Substitutions in a nanobody directed at a methyltransferase domain-containing protein

The site on this target, a methyltransferase domain-containing protein from candidate-phyla bacteria, posed a problem of mixed chemistry. Aromatic and aliphatic side chains on its strands and helices lay among lysines, arginines and acids, so a binder had to cover nonpolar surface while accommodating charges of both signs. All structures and changes in binding described here were predicted, not measured.

Target sequence: MIEKNIKKDWSEYYELTKNKPPSKLLIKALSYVKNKGKAVDIGGGGLKDTRYLLAEGFDVAVIDSSELMAKEAEKITSDKLHYFVVSFDRFNFPESTFNIANAQFSLSFNPPATFDDVFRNIKNSLVEGGIFCGQLFGVRDEWKDKPNMIFHTKEQVGKLFSDMEIIYFREEEKDDKTANGTPKHWHVFHIIARRP

Starting nanobody (VHH, 119 residues): EVQLLESGGGLVQPGGSLRLSCAASGRLSSRTILAWFRQAPGKERELVSEIFREGVIDYADSVKGRFTISRDNSKNTLYLQMNSLKPEDTAVYYCNAFMRRGSDLLQYWGQGTLVTVSS

The predicted pose of the binder on its target:
């Protein structure tokens, strides 16, 4: 009974998001990518960004802890797609491999205890000149007290990117809706950064 | 340490044009991200346009094709050319600068300039 309702909610979320256009931040970030080689899509969900990256000519590794991502990935016929149903802390990020790391609304769902290691691994997985793009939730986000999520101050974000070149930074704070229409106060940092 | 001062607002009829300026008191580097925001009565502040690294420019959908953002580094000034103005463009327009000092992420806001589009 509870299992049935939980599975329905997850399936409904993935169906709502899988046909959406690619993230605007990812499109902006691609203008800074010199070589369309390898990409990692961190928290790929319904694969809107993965499909975009494949269409742009990348070899794509996509990571998501949900089996629903794998079901969507199986619908894509491409030898350039590699999908992994795994938590971020258990993925073996190869060193100096990716030309772009895409993390759209995903990293703040990583548990605090492993976040710093995961983030370091993501940065180290970029080639020289490689691009990170994604968001981090701020400490004024309405979800700030939820367990197993991490939230940052602007000062903490600055420290996380201290060894990278920030190409784009926007702090956004607004009242809007979640994907399922629930009102929510958002506090979000949007970042594009280059590994020097 | 940087102060931003907007100017060029005023009353204009629909279809008219205005050019906003934002003069910076401190030196802006080539790495500075510059933006225009606006806040209409009763609404939240929204991004209008921005210039970021390597001259990449973005516009809100509602102003594309009508507004042009530019910067003049020799005058330390950001501009917004607003053409084909509509009553919906009525707002206080704010200049914003983002820059980095070490690990510090610094944002500066101007006091705003009022643009009123009305017959």
């Amino acid at each position: 009974m509870i299992e049935k309702n939980i599975k329905k909610d997850w399936s409904e979320y993935y169906e709502l998001t899988k046909n959406k256009p690619p993230s605007k931040l990812l499109i902006k970030a691609l203008s800074y990518v010199k070589n369309k080689g390898k990409a990692v899509d961190i928290g790929g969900g319904g694969l809107k960004d993965t499909r975009y990256l494949l269409a742009e000519g990348f070899d794509v590794a996509v990571i998501d802890s949900s089996e629903l991502m794998a079901k969507e990935a199986e619908k894509i016929t491409s030898d350039k797609l590699h999908y992994f149903v795994v938590s971020f802390d258990r993925f073996n990020f190869p060193e100096s491999t990716f030309n772009i790391a895409n993390a759209q609304f995903s990293l703040s769902f990583n548990p605090p205890a492993t976040f710093d290691d995961v983030f370091r691994n993501i940065k180290n997985s970029l080639v020289e000149g490689g691009i990170f793009c994604g968001q981090l939730f701020g400490v004024r986000d309405e979800w700030k007290d939820k367990p197993n999520m991490i939230f940052h101050t602007k000062e903490q974000v600055g420290k996380l990117f201290s060894d990278m070149e920030i190409i784009y930074f926007r702090e956004e704070e607004k009242d809007d809706k979640t994907a399922n229409g629930t009102p929510k106060h958002w506090h979000v940092f949007h970042i594009i950064a280059r590994r020097p | 340490e940087v102060q931003l001062l907007e100017s060029g607002g005023g009353l204009v009829q629909p279809g008219g044009s205005l050019r906003l300026s934002c003069a910076a008191s401190g030196r802006l580097s080539s790495r500075t991200i510059l933006a225009w925001f606006r806040q209409a009565p009763g609404k939240e502040r929204e991004l209008v346009s921005e210039i970021f690294r390597e001259g990449v420019i973005d516009y809100a959908d509602s102003v594309k094709g009508r507004f042009t953002i530019s910067r003049d580094n020799s005058k330390n000034t950001l501009y917004l050319q607003m053409n084909s103005l509509k009553p919906e463009d009525t707002a206080v327009y704010y200049c914003n600068a983002f820059m980095r000092r070490g690990s510090d992420l610094l944002q500066y806001w101007g006091q705003g300039t009022l643009v009123t589009v009305s017959s």

Residues were numbered sequentially along each chain, not by an antibody scheme. In the starting model, the binder's CDR2 loop faced target K28, Y32, E165, I167, Y168, R170 and R194. Its CDR3 loop lay against target I166, F169 and the helix from K154 to F161.

(1) Variant R53→D was predicted to be strongly unfavorable for binding. The arginine had formed a salt bridge with target E165, rested against I167 and made a backbone hydrogen bond to Y32, whereas the aspartate held no stable contact. A short acid was probably repelled by target E165. The starting design remained the running best.

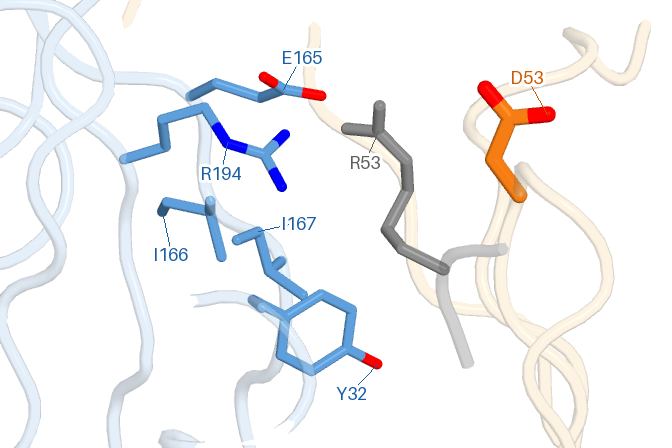
R53→D is shown with target Y32, E165, I167 and R194, with the old side chain in gray, the new one in orange and target residues in blue. These views use one predicted model apiece and draw its polar contacts as dashes; the discussion ignores those that don't recur across predictions.

(2) Predicted affinity after S103→A + Q107→E stood above that of the running best. Binder Q107 had only grazed target K154, but the glutamate formed a salt bridge with it, despite lying near target E171. The alanine touched target K159 more lightly than the serine had. The new bridge was a plausible source of the gain, although neither substitution was tested alone. Both were carried forward.

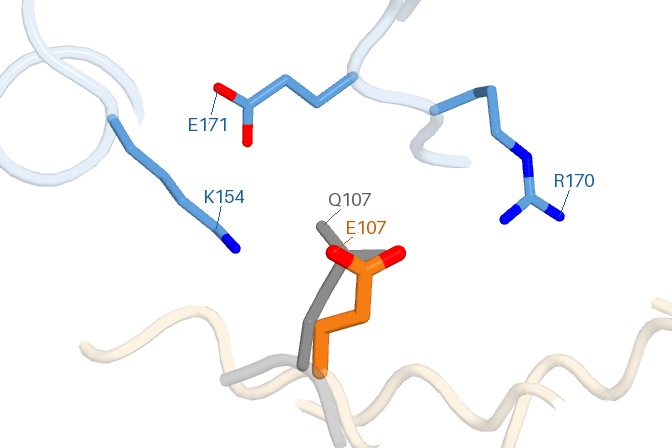
Q107→E is shown with target K154, R170 and E171.

(3) Introducing V56→G into the binder increased its computed affinity. The valine had brushed target S31 and Y32, and the glycine kept only a marginal contact with Y32. Nearby, binder R53 and D58 lost some packing, so the contacts did not explain the improvement. The glycine was retained.

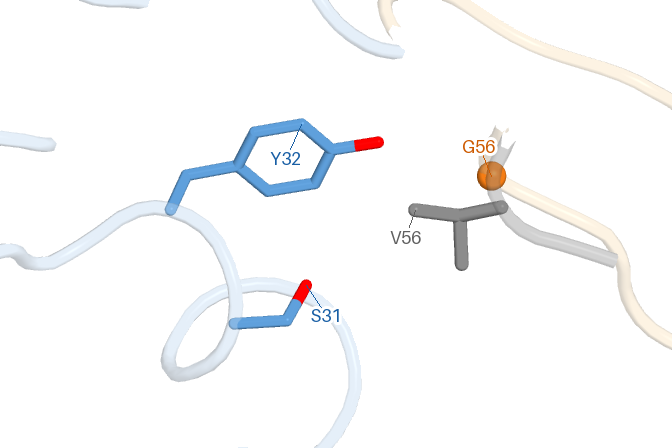
V56→G is shown with target S31 and Y32.

(4) For E54→R, the prediction was much worse binding. The glutamate had lain against target Y32 and paired with R194. The variant could not be placed on the target with confidence, so its contacts were unknown, but replacing an attraction to R194 with a repulsion was a likely cause. It was discarded.

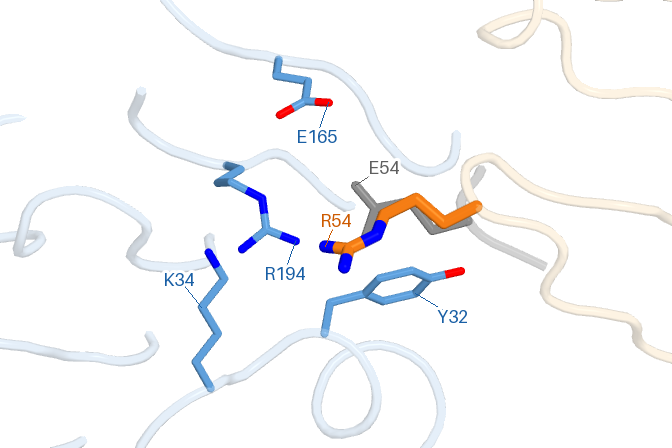
E54→R is shown with target Y32, K34, E165 and R194.

(5) For the binder carrying F52→D, modelled association was strongly disfavored relative to the running best. The phenylalanine had nestled among target K28, Y32 and Y168. No reliable arrangement of the new complex emerged, leaving the loss of aromatic packing as a tentative explanation. The running best was unchanged.

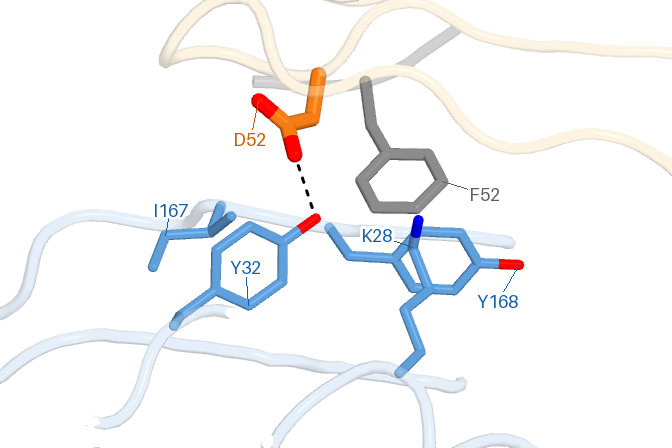
F52→D is shown with target K28, Y32, I167 and Y168.

(6) Variant R100→Q was predicted to be favorable for binding. In CDR3, the arginine had hydrogen-bonded to the backbone of target M164 and leaned on I166. The glutamine kept both contacts and added hydrogen bonds to the backbone of target F161 and I166, although binder N96 lost its bond to target R170. An amide, which both donates and accepts hydrogen bonds, probably matched this exposed backbone better than a side chain that only donates. Q100 was carried forward.

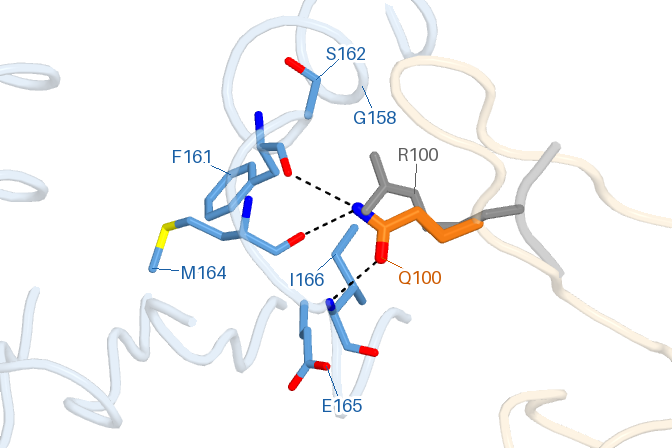
R100→Q is shown with target G158, F161, M164 and I166.

(7) Predicted affinity after F52→D + E54→R stood far below that of the running best. The aspartate hydrogen-bonded to target Y32 but gave up the ring's packing against K28 and Y168. The arginine paired with target E165, yet placed a positive charge beside R194, the glutamate's former partner. Binder R53 also lost its backbone hydrogen bonds to target Y32 and I167, suggesting that CDR2 had been unseated. Neither substitution was kept.

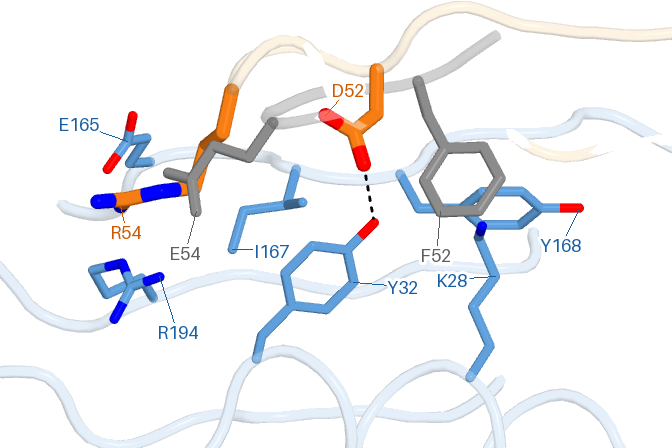
F52→D + E54→R is shown with target K28, Y32, E165, Y168 and R194.

(8) Introducing F52→D alone, now into the binder containing Q100, greatly decreased its computed affinity. The aspartate touched and hydrogen-bonded to target Y32 without replacing the ring's contacts with K28 and Y168. Binder I33 no longer packed against target Y168, and binder E50 and R53 each lost a hydrogen bond. The acid apparently sacrificed packing without finding a charged partner, and the variant was dropped.

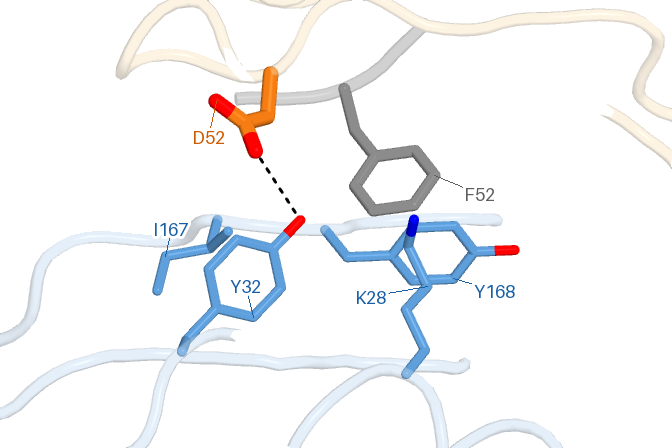
F52→D is shown with target K28, Y32, I167 and Y168.

(9) For F52→D + R53→T, the prediction was better binding. In place of the ring's packing, the aspartate now formed a salt bridge with target K28, hydrogen-bonded to Y32 and lay against I167 and Y168. The threonine gave up the arginine's bridge to target E165 and bond to Y32, but kept the backbone-to-backbone hydrogen bond with I167 and added another bond to that backbone. Binder I33, E54 and D58 gained packing, while E50 lost its bridge to target K28. Because F52→D alone had fared badly in the same background, its value depended on its neighbor, and the smaller threonine may have let the loop settle closer to the target strand. R53→T was not tested alone. Both were carried forward.

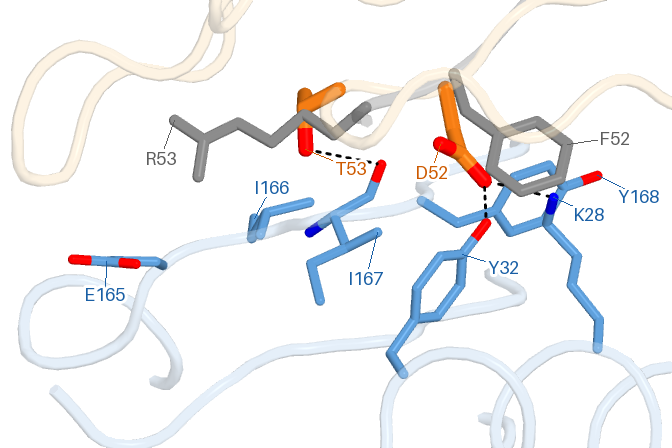
F52→D + R53→T is shown with target K28, Y32, E165, I167 and Y168.

(10) For the binder carrying R31→K + F98→I, modelled association was about on par with the running best. Position 31 in CDR1 exchanged a hydrogen bond to the backbone of target I166 for a salt bridge with E165, and the isoleucine covered target F169 as the phenylalanine had. The effects could have been individually small or offsetting. Neither substitution was adopted.

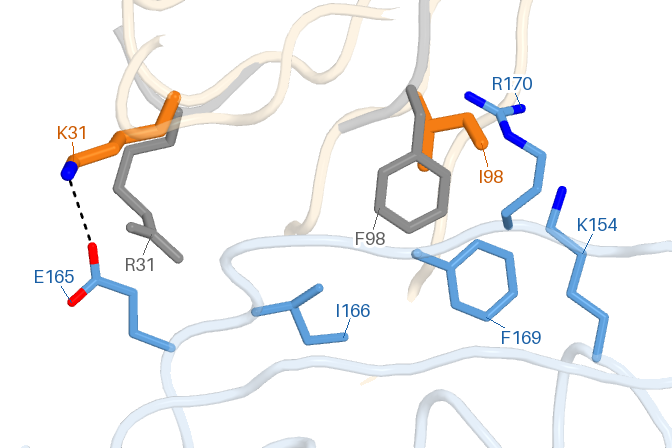
R31→K + F98→I is shown with target E165, I166 and F169.

(11) Variant T53→E + N96→S was predicted to be strongly unfavorable for binding. The glutamate gained a salt bridge with target R194 but lost the threonine's hydrogen bonds to the I167 backbone. The serine lost the asparagine's faint contact with target R170. The result resembled that of R53→D and suggested that acids suited position 53 poorly, although N96→S could have contributed. The pair was rejected.

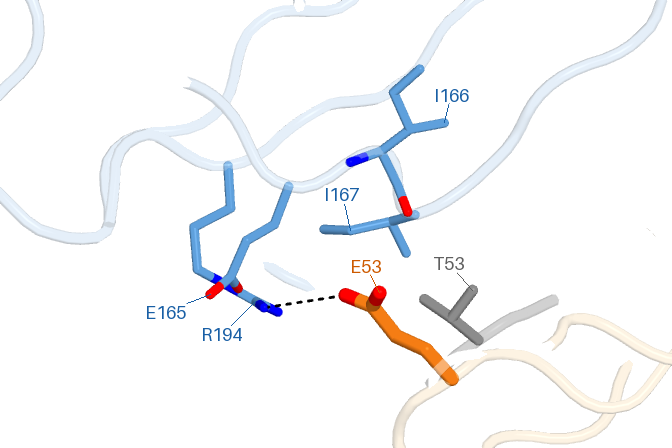
T53→E is shown with target E165, I166, I167 and R194.

(12) Predicted affinity after A35→V + E54→D stood far below that of the running best. The aspartate preserved the glutamate's contacts with target Y32 and R194 but no longer reached I167. The valine lost the alanine's light touch on target R170, and binder F37 also stopped packing there. Either the shorter acid or the added bulk at position 35 could have been responsible, and neither was retained.

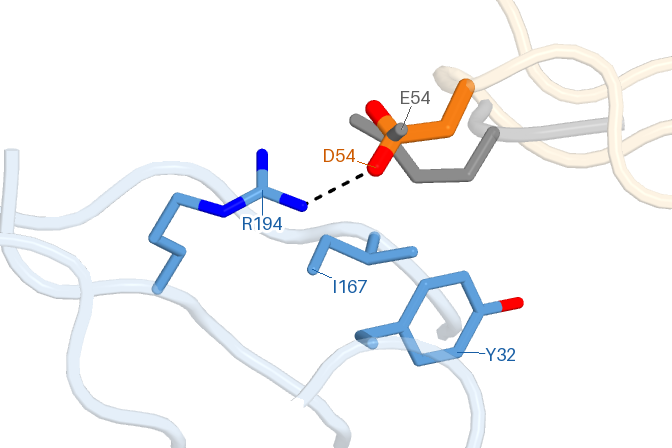
E54→D is shown with target Y32, I167 and R194.

(13) Introducing E54→P into the binder decreased its computed affinity. The proline still lay against target Y32 and I167 but could not form the salt bridge with R194. Together with the larger loss for E54→R, this suggested that the negative charge mattered, although proline may also have constrained the loop. E54 was kept.

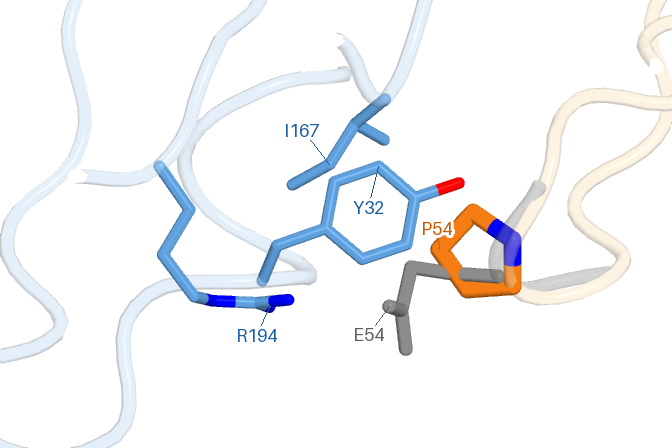
E54→P is shown with target Y32, I167 and R194.

(14) For L105→R, the prediction was much worse binding. The leucine had occupied a patch formed by target K154, V157, G158 and F169. The arginine kept only G158 among these, instead touching target I166 and hydrogen-bonding to the backbone of F161 and M164. Binder F37 and E50 also lost contacts with target R170. The new polar bonds apparently did not repay the loss of nonpolar packing, and L105 was kept.

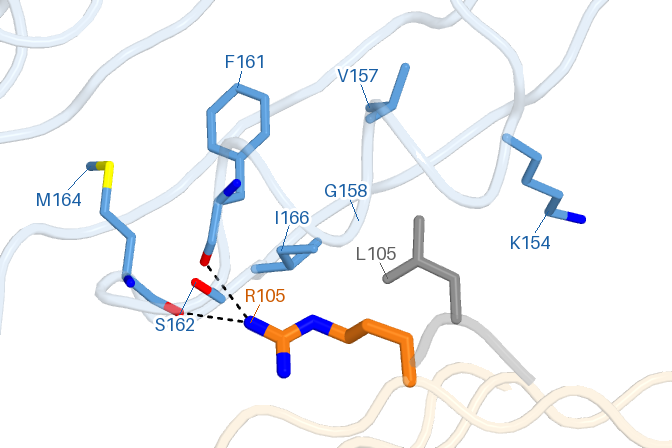
L105→R is shown with target K154, V157, G158, F161, M164 and I166.

(15) For the binder carrying F98→V, modelled association was roughly on par with the running best. The valine only skimmed target F169, against which the ring had packed. Binder T53 gained a hydrogen bond to the backbone of target I166, and binder L105 shifted its packing from target V157 to I166. As with isoleucine, an aromatic ring seemed dispensable here. The substitution was not adopted.

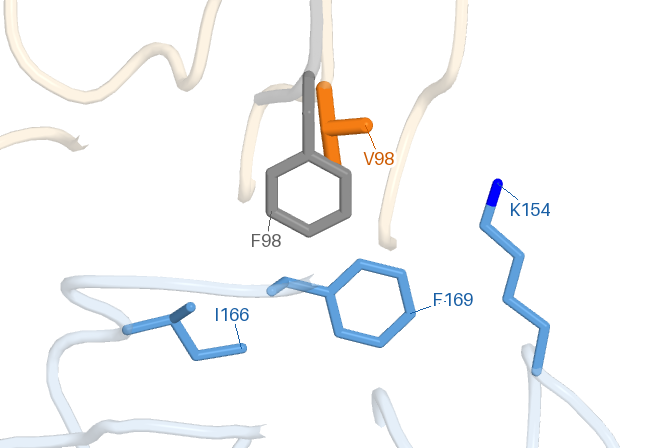
F98→V is shown with target K154, I166, F169 and R170.

(16) Variant D52→I was predicted to be unfavorable for binding. The isoleucine rested on target Y32 alone, forfeiting the aspartate's salt bridge with K28, hydrogen bond to Y32 and packing against I167 and Y168. Binder E50 regained its bridge to target K28, but binder T53 lost its backbone-to-backbone bond with target I167. Beside threonine, the aspartate's polar contacts probably helped hold the loop in place. D52 was kept.

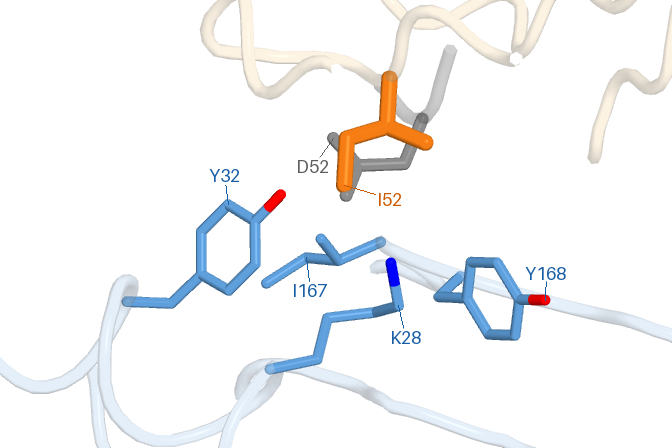
D52→I is shown with target K28, Y32, I167 and Y168.

The best design overall was variant 9, which carried F52→D + R53→T + V56→G + R100→Q + S103→A + Q107→E. It was predicted to bind far better than the starting nanobody, and its interface was modelled with confidence.

Final sequence: EVQLLESGGGLVQPGGSLRLSCAASGRLSSRTILAWFRQAPGKERELVSEIDTEGGIDYADSVKGRFTISRDNSKNTLYLQMNSLKPEDTAVYYCNAFMQRGADLLEYWGQGTLVTVSS

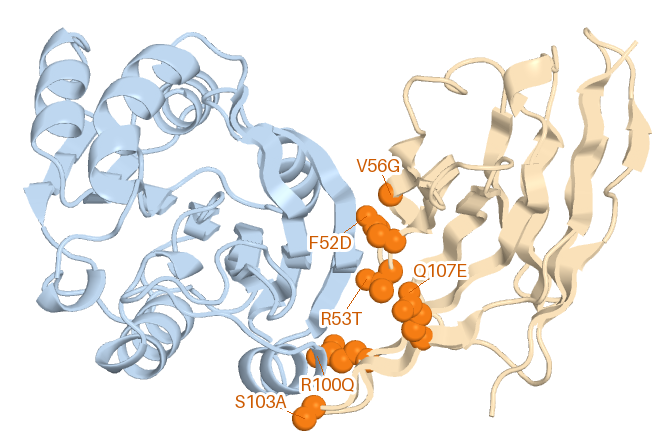
The final complex is shown with the target in pale blue, the binder in pale orange and the side chains that differ from the start as orange spheres.

Overall, the predictions favored a binder that hydrogen-bonded to the target's exposed backbone and placed acids against the surrounding basic residues. In CDR2, this meant an aspartate at 52 facing target K28 and Y32, together with a small polar threonine at 53 bonded to target I167, a glutamate at 54 reaching target R194, and a glycine at 56. In CDR3, it meant an amide at 100 for the backbone of target F161, M164 and I166, and a nonpolar leucine at 105 against target V157 and F169. An acid at 107 facing target K154 was favored in combination with alanine at 103, while position 98 tolerated hydrophobic side chains of several sizes. Binder I33, F37, E50 and D58 supplied further contacts around target K28, Y168, F169 and R170, but were never varied.

The predictions disfavored an acid at binder position 53, arginine or proline at 54, arginine at 105, and the pair A35→V + E54→D. At position 52, they disfavored aspartate beside R53 but preferred it to isoleucine beside T53, so these two positions were best chosen together.